# Interface mutations in a minibinder against an ArsR family regulator

A proline at the start of a helix marks one end of the binding site on the target, a bacterial ArsR family transcriptional regulator. A 63-residue minibinder covers the site with two helices and the loop between them.

Target sequence: MEIDRVVHEPARLLIMAVLSKVKWADFNFLLAATGLSKGNLSKQTARLEEAGYIEIEKFFKGKVPATRYRITDQGKIALAAYWKRLTELQNSLNTEP

Starting binder sequence: QERKEKEREKFKKMSKRVIKALEKAHESGGSDNAKYLVNKKDIEDLAKKLELVAKNWPILMSL

Predicted structure:
């Protein structure tokens, strides 16, 4: 079955879903929105970045380090393909006589 | 089987949390909070998609 295994992980799906609805989000927004642990969120965003589905920007607000997350064009395409596969599965289960 | 049911419930809880967070961002100053841009219709559409994932969980997680 050709389903995107990077997207098909519940935590990663939800991170991508959040990021698809914003220009960018910081770490604390993702924590609050997903309810993931800090360690798990860090791990899952690293996996998404490795796939090219998100960008992680590290910068400073004055002297304080900060991190910004945004979905890439590749990530948007991958998420849309995932939603399309979901709809196709739903339709096949409902039988289309 | 039982493990997949527990994961399904966890996903449903996380999904509701995500939708609430996006709705709050939309309501609290609209899309103009420095970090976020959120459309109410887009949030509703996302909620429907996440519900479909939960509905089809046994089959999806068998793939």
């Amino acid at each position: 079955m050709e389903i995107d295994r990077v997207v098909h992980e519940p935590a990663r799906l939800l991170i991508m879903a959040v990021l698809s609805k914003v220009k960018w989000a910081d770490f604390n927004f993702l924590l609050a929105a997903t309810g993931l642990s800090k360690g798990n969120l860090s791990k899952q965003t690293a996996r998404l970045e490795e796939a090219g589905y998100i960008e992680i920007e590290k910068f400073f607000k004055g002297k304080v380090p900060a991190t910004r997350y945004r979905i890439t064009d590749q990530g948007k395409i991958a998420l849309a393909a995932y939603w399309k596969r979901l709809t196709e599965l739903q339709n096949s289960l409902n039988t289309e006589p | 089987q039982e493990r997949k049911e527990k994961e399904r419930e966890k996903f449903k809880k996380m999904s509701k949390r995500v939708i609430k967070a996006l709705e709050k961002a939309h309501e609290s100053g609209g899309s103009d909070n420095a970090k976020y841009l959120v459309n109410k219709k887009d949030i509703e559409d996302l909620a429907k998609k996440l519900e479909l994932v939960a509905k089809n969980w046994p089959i999806l997680m068998s793939l």

All structures are models, and computation, not experiment, judges whether a mutation strengthens, weakens or maintains binding. Each round is compared with the parent sequence, the best design up to that point.

## Round 1: L22A + L37V

L22A + L37V is computed to be unfavorable, and the starting design remains the parent sequence. In binder helix 1, L22 rests against target K21 and F29, whereas alanine finds no steady partner. In the binder loop, V37 gives up leucine's contact with target K23 and only grazes K21. Shortening both side chains probably removes useful nonpolar packing.

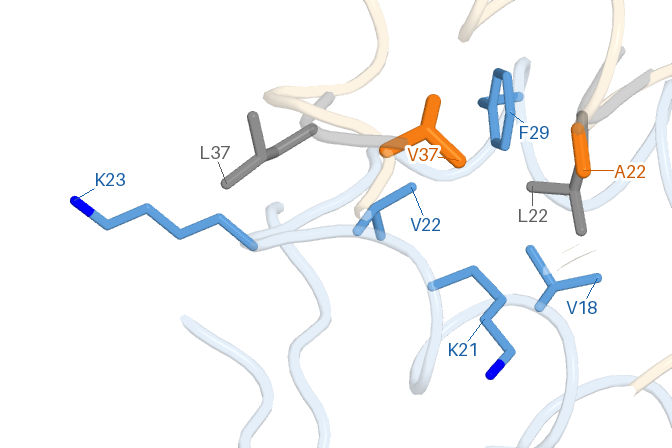
L37V and L22A, with old side chains in gray, new ones in orange, and target V18, K21, V22, K23 and F29 in blue. These views use one predicted model apiece and draw its polar contacts as dashes; some don't hold up in repeat predictions, and the text doesn't count them.

## Round 2: A21V + L37F

A21V + L37F is predicted to be tolerated, without a gain, and is not kept. Valine at binder position 21, in helix 1, retains target A33 and also reaches F29, while the loop phenylalanine meets target K23 as leucine does. Binder V18 loses target T34, which may offset the added packing.

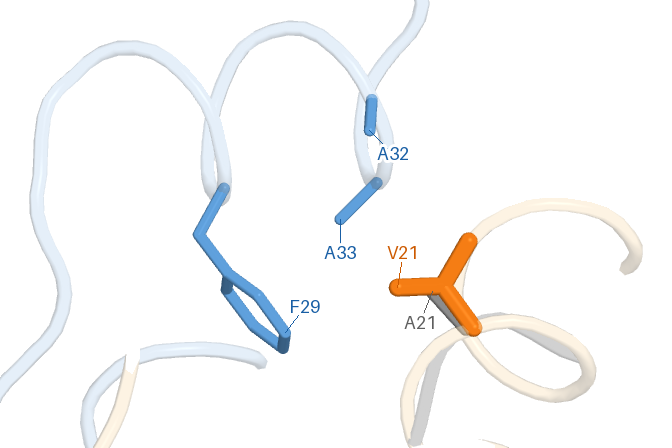
A21V beside target F29, A32 and A33.

## Round 3: L46V + M61L

With L46V + M61L, predicted affinity is lower, so the parent sequence stands. From binder helix 2, L46 spans target A17, K21 and W83, but the shorter valine reaches only K21. Further along that helix, leucine fails to hold methionine's contact with target H8. Either loss could account for the result.

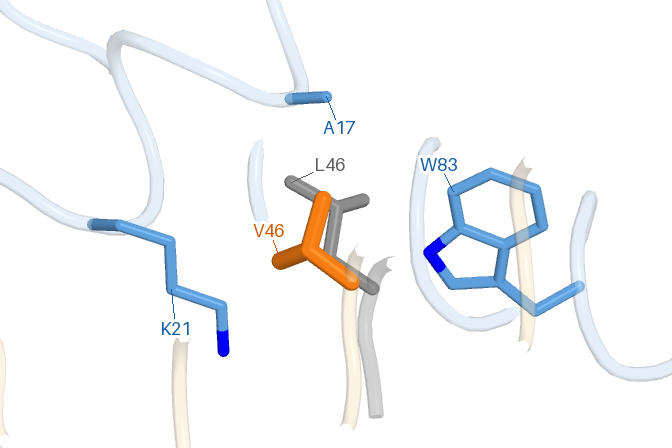
L46V with target A17, K21 and W83.

## Round 4: Y36F + L37A

Y36F + L37A comes out level in the prediction and is not carried forward. In the binder loop, F36 still lies against target V22, and A37 still touches target K23. Neither the tyrosine hydroxyl nor the full leucine side chain appears necessary for these contacts.

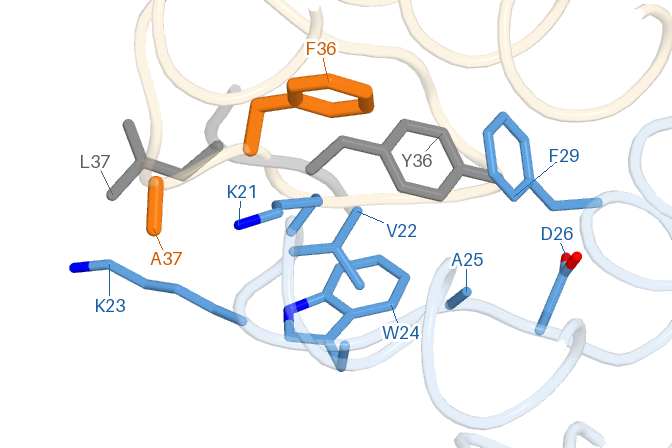
Y36F and L37A near target K21 through D26 and F29.

## Round 5: Y36G + M61S

Y36G + M61S is computed to be favorable and becomes the parent sequence. Where binder M61 simply lies against target H8, serine hydrogen-bonds to it and adds a backbone hydrogen bond with target R5. A small polar residue plausibly suits this polar stretch of the target.

Glycine gives up the tyrosine's packing on target V22, but nearby binder V38 gains a main-chain hydrogen bond with target K21, perhaps because the loop can bend more freely. Binder W57 also gains target H8, and binder M14 gains target A11. The benefit cannot be assigned to either mutation alone.

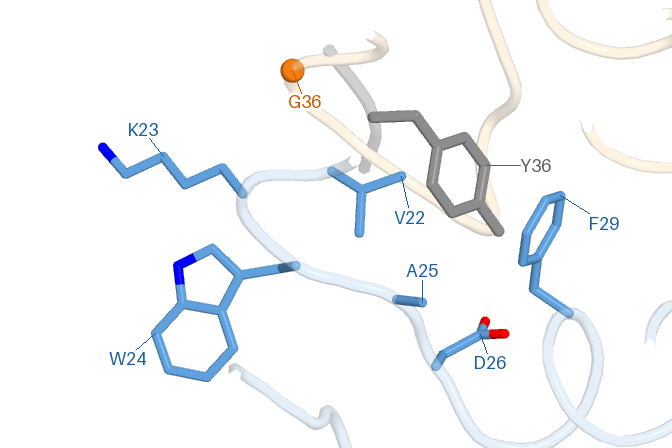
Y36G near target V22 through D26 and F29.

## Round 6: W57L + L60V

W57L + L60V is predicted to be severely damaging and is discarded. In binder helix 2, the broad W57 ring covers target H8, E9 and P10, none of which leucine holds. Valine at binder position 60 keeps target H8 and adds a backbone hydrogen bond there, but no longer reaches target L89. Binder S61 also loses its hydrogen bonds, suggesting that the larger side chains help seat this whole end of the helix.

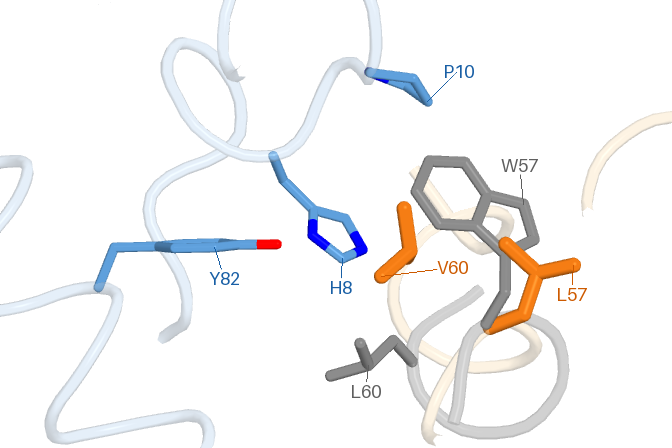
L60V and W57L with target H8, P10 and Y82, the old binder superimposed on the new pose.

## Round 7: F11K + I59K

F11K + I59K comes out far behind in the prediction, leaving the parent sequence in place. In binder helix 1, F11 covers a nonpolar patch of target P10, L13 and L14, of which lysine keeps only P10. In helix 2, position 59 shifts from target L89 to L93. Both mutations bring charge to hydrophobic surfaces, probably at a cost, and binder R17 loses its hydrogen bond to the target A32 backbone.

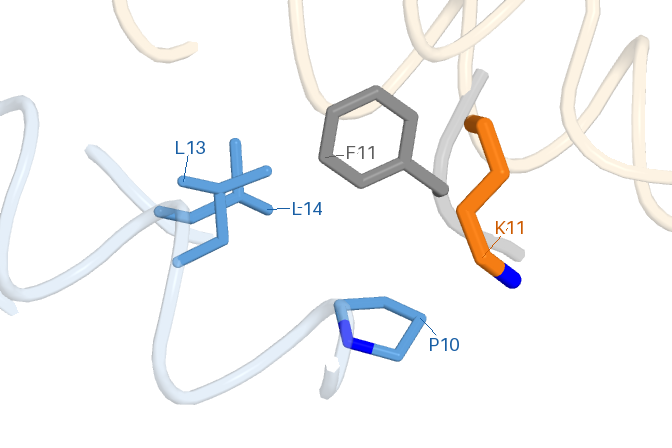
F11K with target P10, L13 and L14.

## Round 8: N33H + S62K

Predicted affinity is essentially unchanged by N33H + S62K, which is not kept. In the binder loop, histidine preserves asparagine's hydrogen bonds to target D26 and its packing against F29, and also touches target N28. Position 62 in binder helix 2 only brushes target R5 as either residue, consistent with the neutral result.

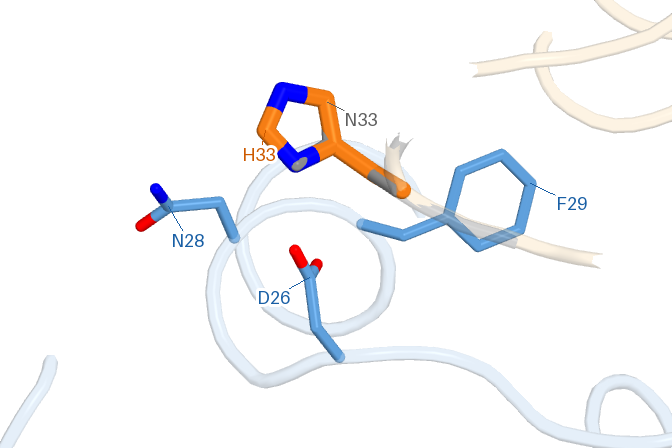
N33H beside target D26, N28 and F29.

## Round 9: F11E + L37F

F11E + L37F is computed to be strongly unfavorable and is dropped. Glutamate makes no lasting contact with target P10, L13 or L14, and neighboring binder M14 loses target A11 and L36. In the loop, F37 gives up target V22. Because L37F is tolerated in round 2, although in a different background, the likelier cause is the exchange of an aromatic ring for a charge at binder position 11.

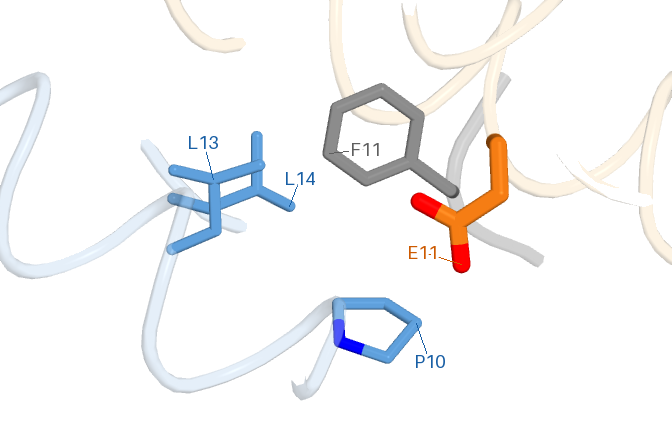
F11E with target P10, L13 and L14.

## Round 10: A21V + A34V

A21V + A34V comes out ahead in the prediction, and both mutations enter the parent sequence. In the binder loop, V34 keeps alanine's contacts with target A25 and F29 and extends to V22. Binder V21 again adds target F29 to its contact with A33, so both valines lie against the same aromatic ring. The neutral result with A21V in round 2 points toward A34V or the combination, but neither mutation is tested alone.

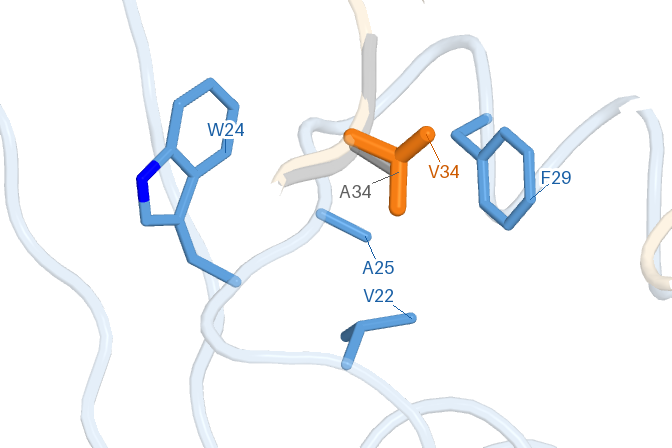
A34V among target V22, W24, A25 and F29.

## Round 11: V18A + L63Q

V18A + L63Q is predicted to be tolerated, and the parent sequence stays as it is. In binder helix 1, alanine loses target V18 but keeps target L14 and the main-chain hydrogen bond with A33. At the binder's C terminus, glutamine still touches target I3 and exchanges a backbone hydrogen bond with R5 for a hydrogen bond to R85. Gains and losses appear to balance.

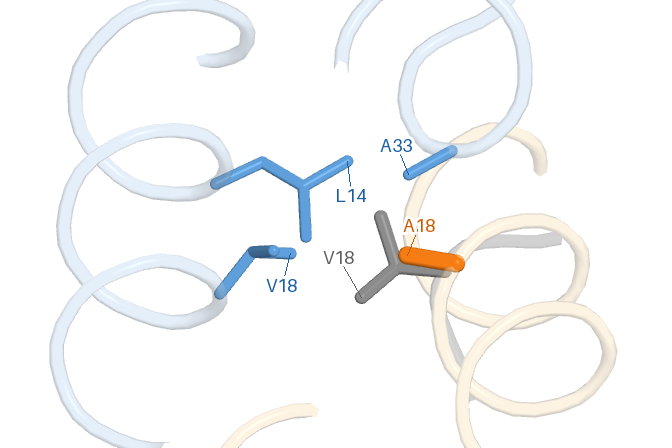
Binder V18A with target L14, V18 and A33.

## Round 12: W57Y + L60N

Predicted affinity is much lower with W57Y + L60N, which is rejected. Tyrosine retains target P10 but not H8 or E9. Asparagine, like valine in round 6, stays on target H8 with a backbone hydrogen bond and loses L89. Both rounds suggest a need for large hydrophobic side chains here, though neither separates binder position 57 from 60.

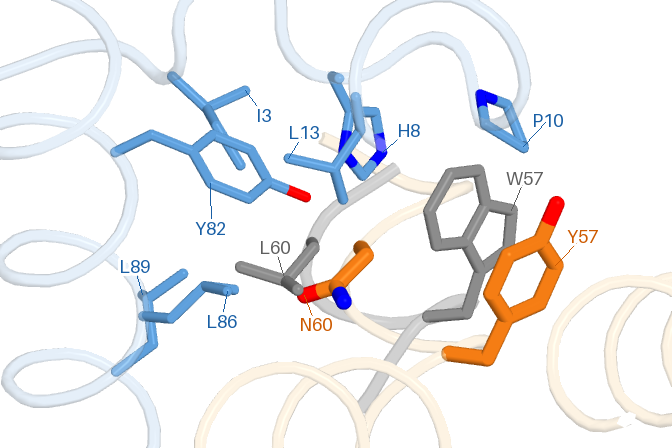
L60N and W57Y with target I3, H8, P10, L13, Y82, L86 and L89.

## Round 13: F11W + R17K

F11W + R17K comes out behind in the prediction and is not retained. Tryptophan covers the same target residues as phenylalanine. Lysine, however, loses the hydrogen bond from binder R17, in helix 1, to the target A32 backbone, and only skims A33 and G35. This implicates the loss of arginine's guanidinium group, although the bulkier ring may also contribute, since binder M14 loses target P10 and A11.

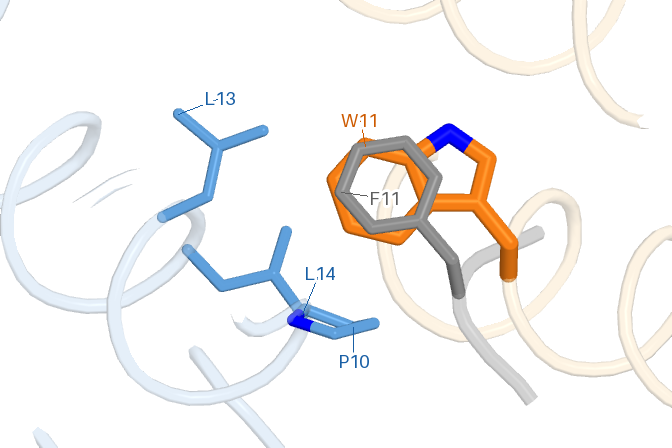
F11W with target P10, L13 and L14.

## Round 14: D32F + D42Y

D32F + D42Y is computed to be neutral and is not adopted. Binder D32, in the loop, has only glancing contact with target W24, D26 and K61, and phenylalanine merely brushes W24. Position 42 in binder helix 2 remains at the fringe of target K21. Aromatic rings seem to add little at these peripheral sites.

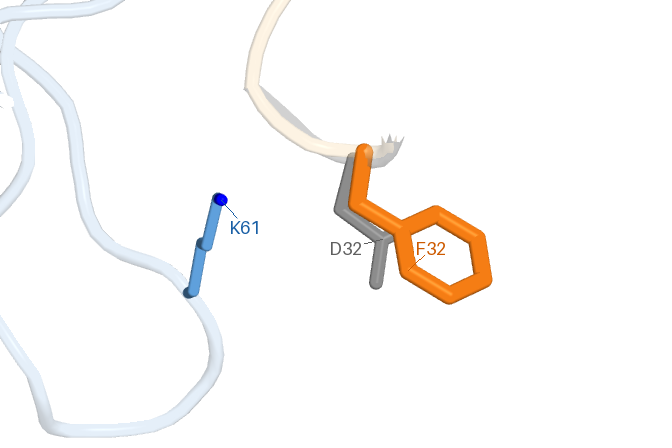
D32F near target K61.

## Round 15: E7Y + V21M

E7Y + V21M is predicted to be damaging, so the parent sequence is retained. Near the start of binder helix 1, tyrosine is as loosely associated with target P10 as glutamate is. Methionine keeps valine's contacts with target F29 and A33 and adds A32. The contacts do not explain the decline.

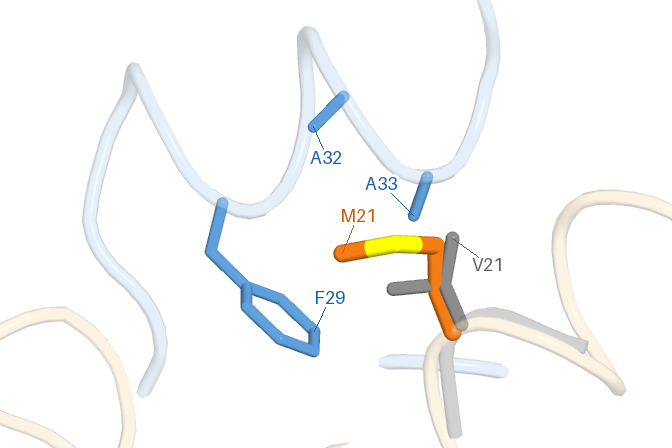
V21M beside target F29, A32 and A33.

## Round 16: E7K + F11Y

E7K + F11Y leaves predicted affinity about the same and is not carried forward. Binder K7 forms a salt bridge with target E9 and rests against P10, while tyrosine preserves the packing on target P10, L13 and L14. The salt bridge may be worth little in competition with water, or a cost of the tyrosine hydroxyl may cancel it.

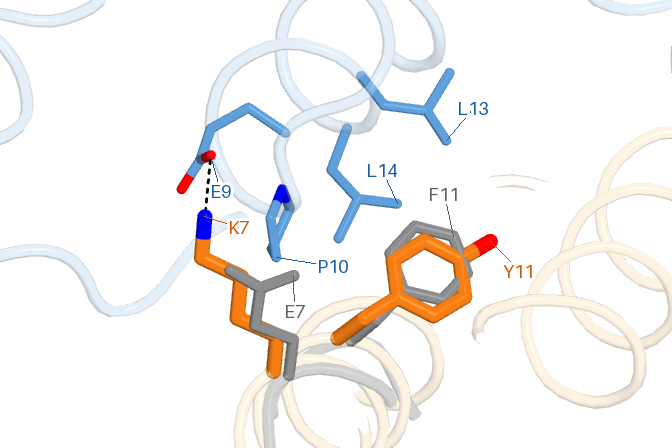
F11Y and E7K with target E9, P10, L13 and L14.

## The final design

The best design is that of round 10. It carries A21V + A34V + Y36G + M61S, has a confidently modelled interface, and comes out far ahead of the starting design in the prediction.

Final binder sequence: QERKEKEREKFKKMSKRVIKVLEKAHESGGSDNVKGLVNKKDIEDLAKKLELVAKNWPILSSL

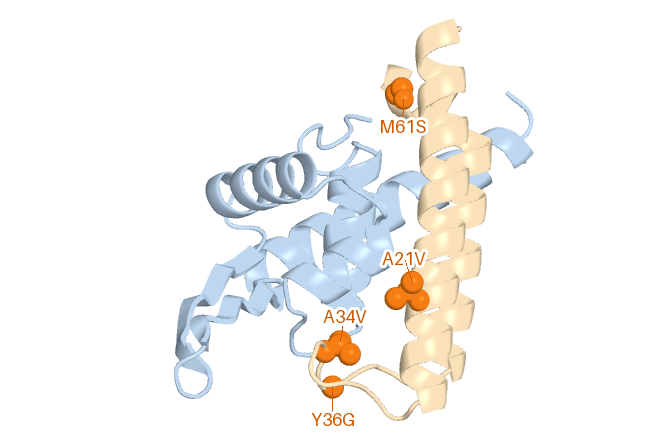
The final complex, with the target in pale blue, the binder in pale orange, and side chains that differ from the start as orange spheres.

## What this target wants from a binder

The predictions favor large hydrophobic anchors on both binder helices. Position 11 calls for an aromatic ring, phenylalanine or tyrosine, over target P10, L13 and L14. Binder W57 and L60 together cover target H8 through P10 and L89, and binder L46 reaches from target A17 to W83.

Around these anchors, the predictions favor valines at binder positions 21 and 34, alongside L22, against target F29, and arginine at 17 to hydrogen-bond with the target backbone. They also favor glycine at binder position 36 combined with serine at 61, the latter hydrogen-bonding to target H8. Because the mutations come in pairs, these individual preferences are inferences.

The changes to avoid are charge on the hydrophobic patches, smaller or more polar residues at binder positions 57 and 60, and probably shorter side chains at 22 and 46. The substitutions tried at binder positions 18, 32, 33, 42, 62 and 63 are tolerated, and an added contact does not by itself raise predicted affinity.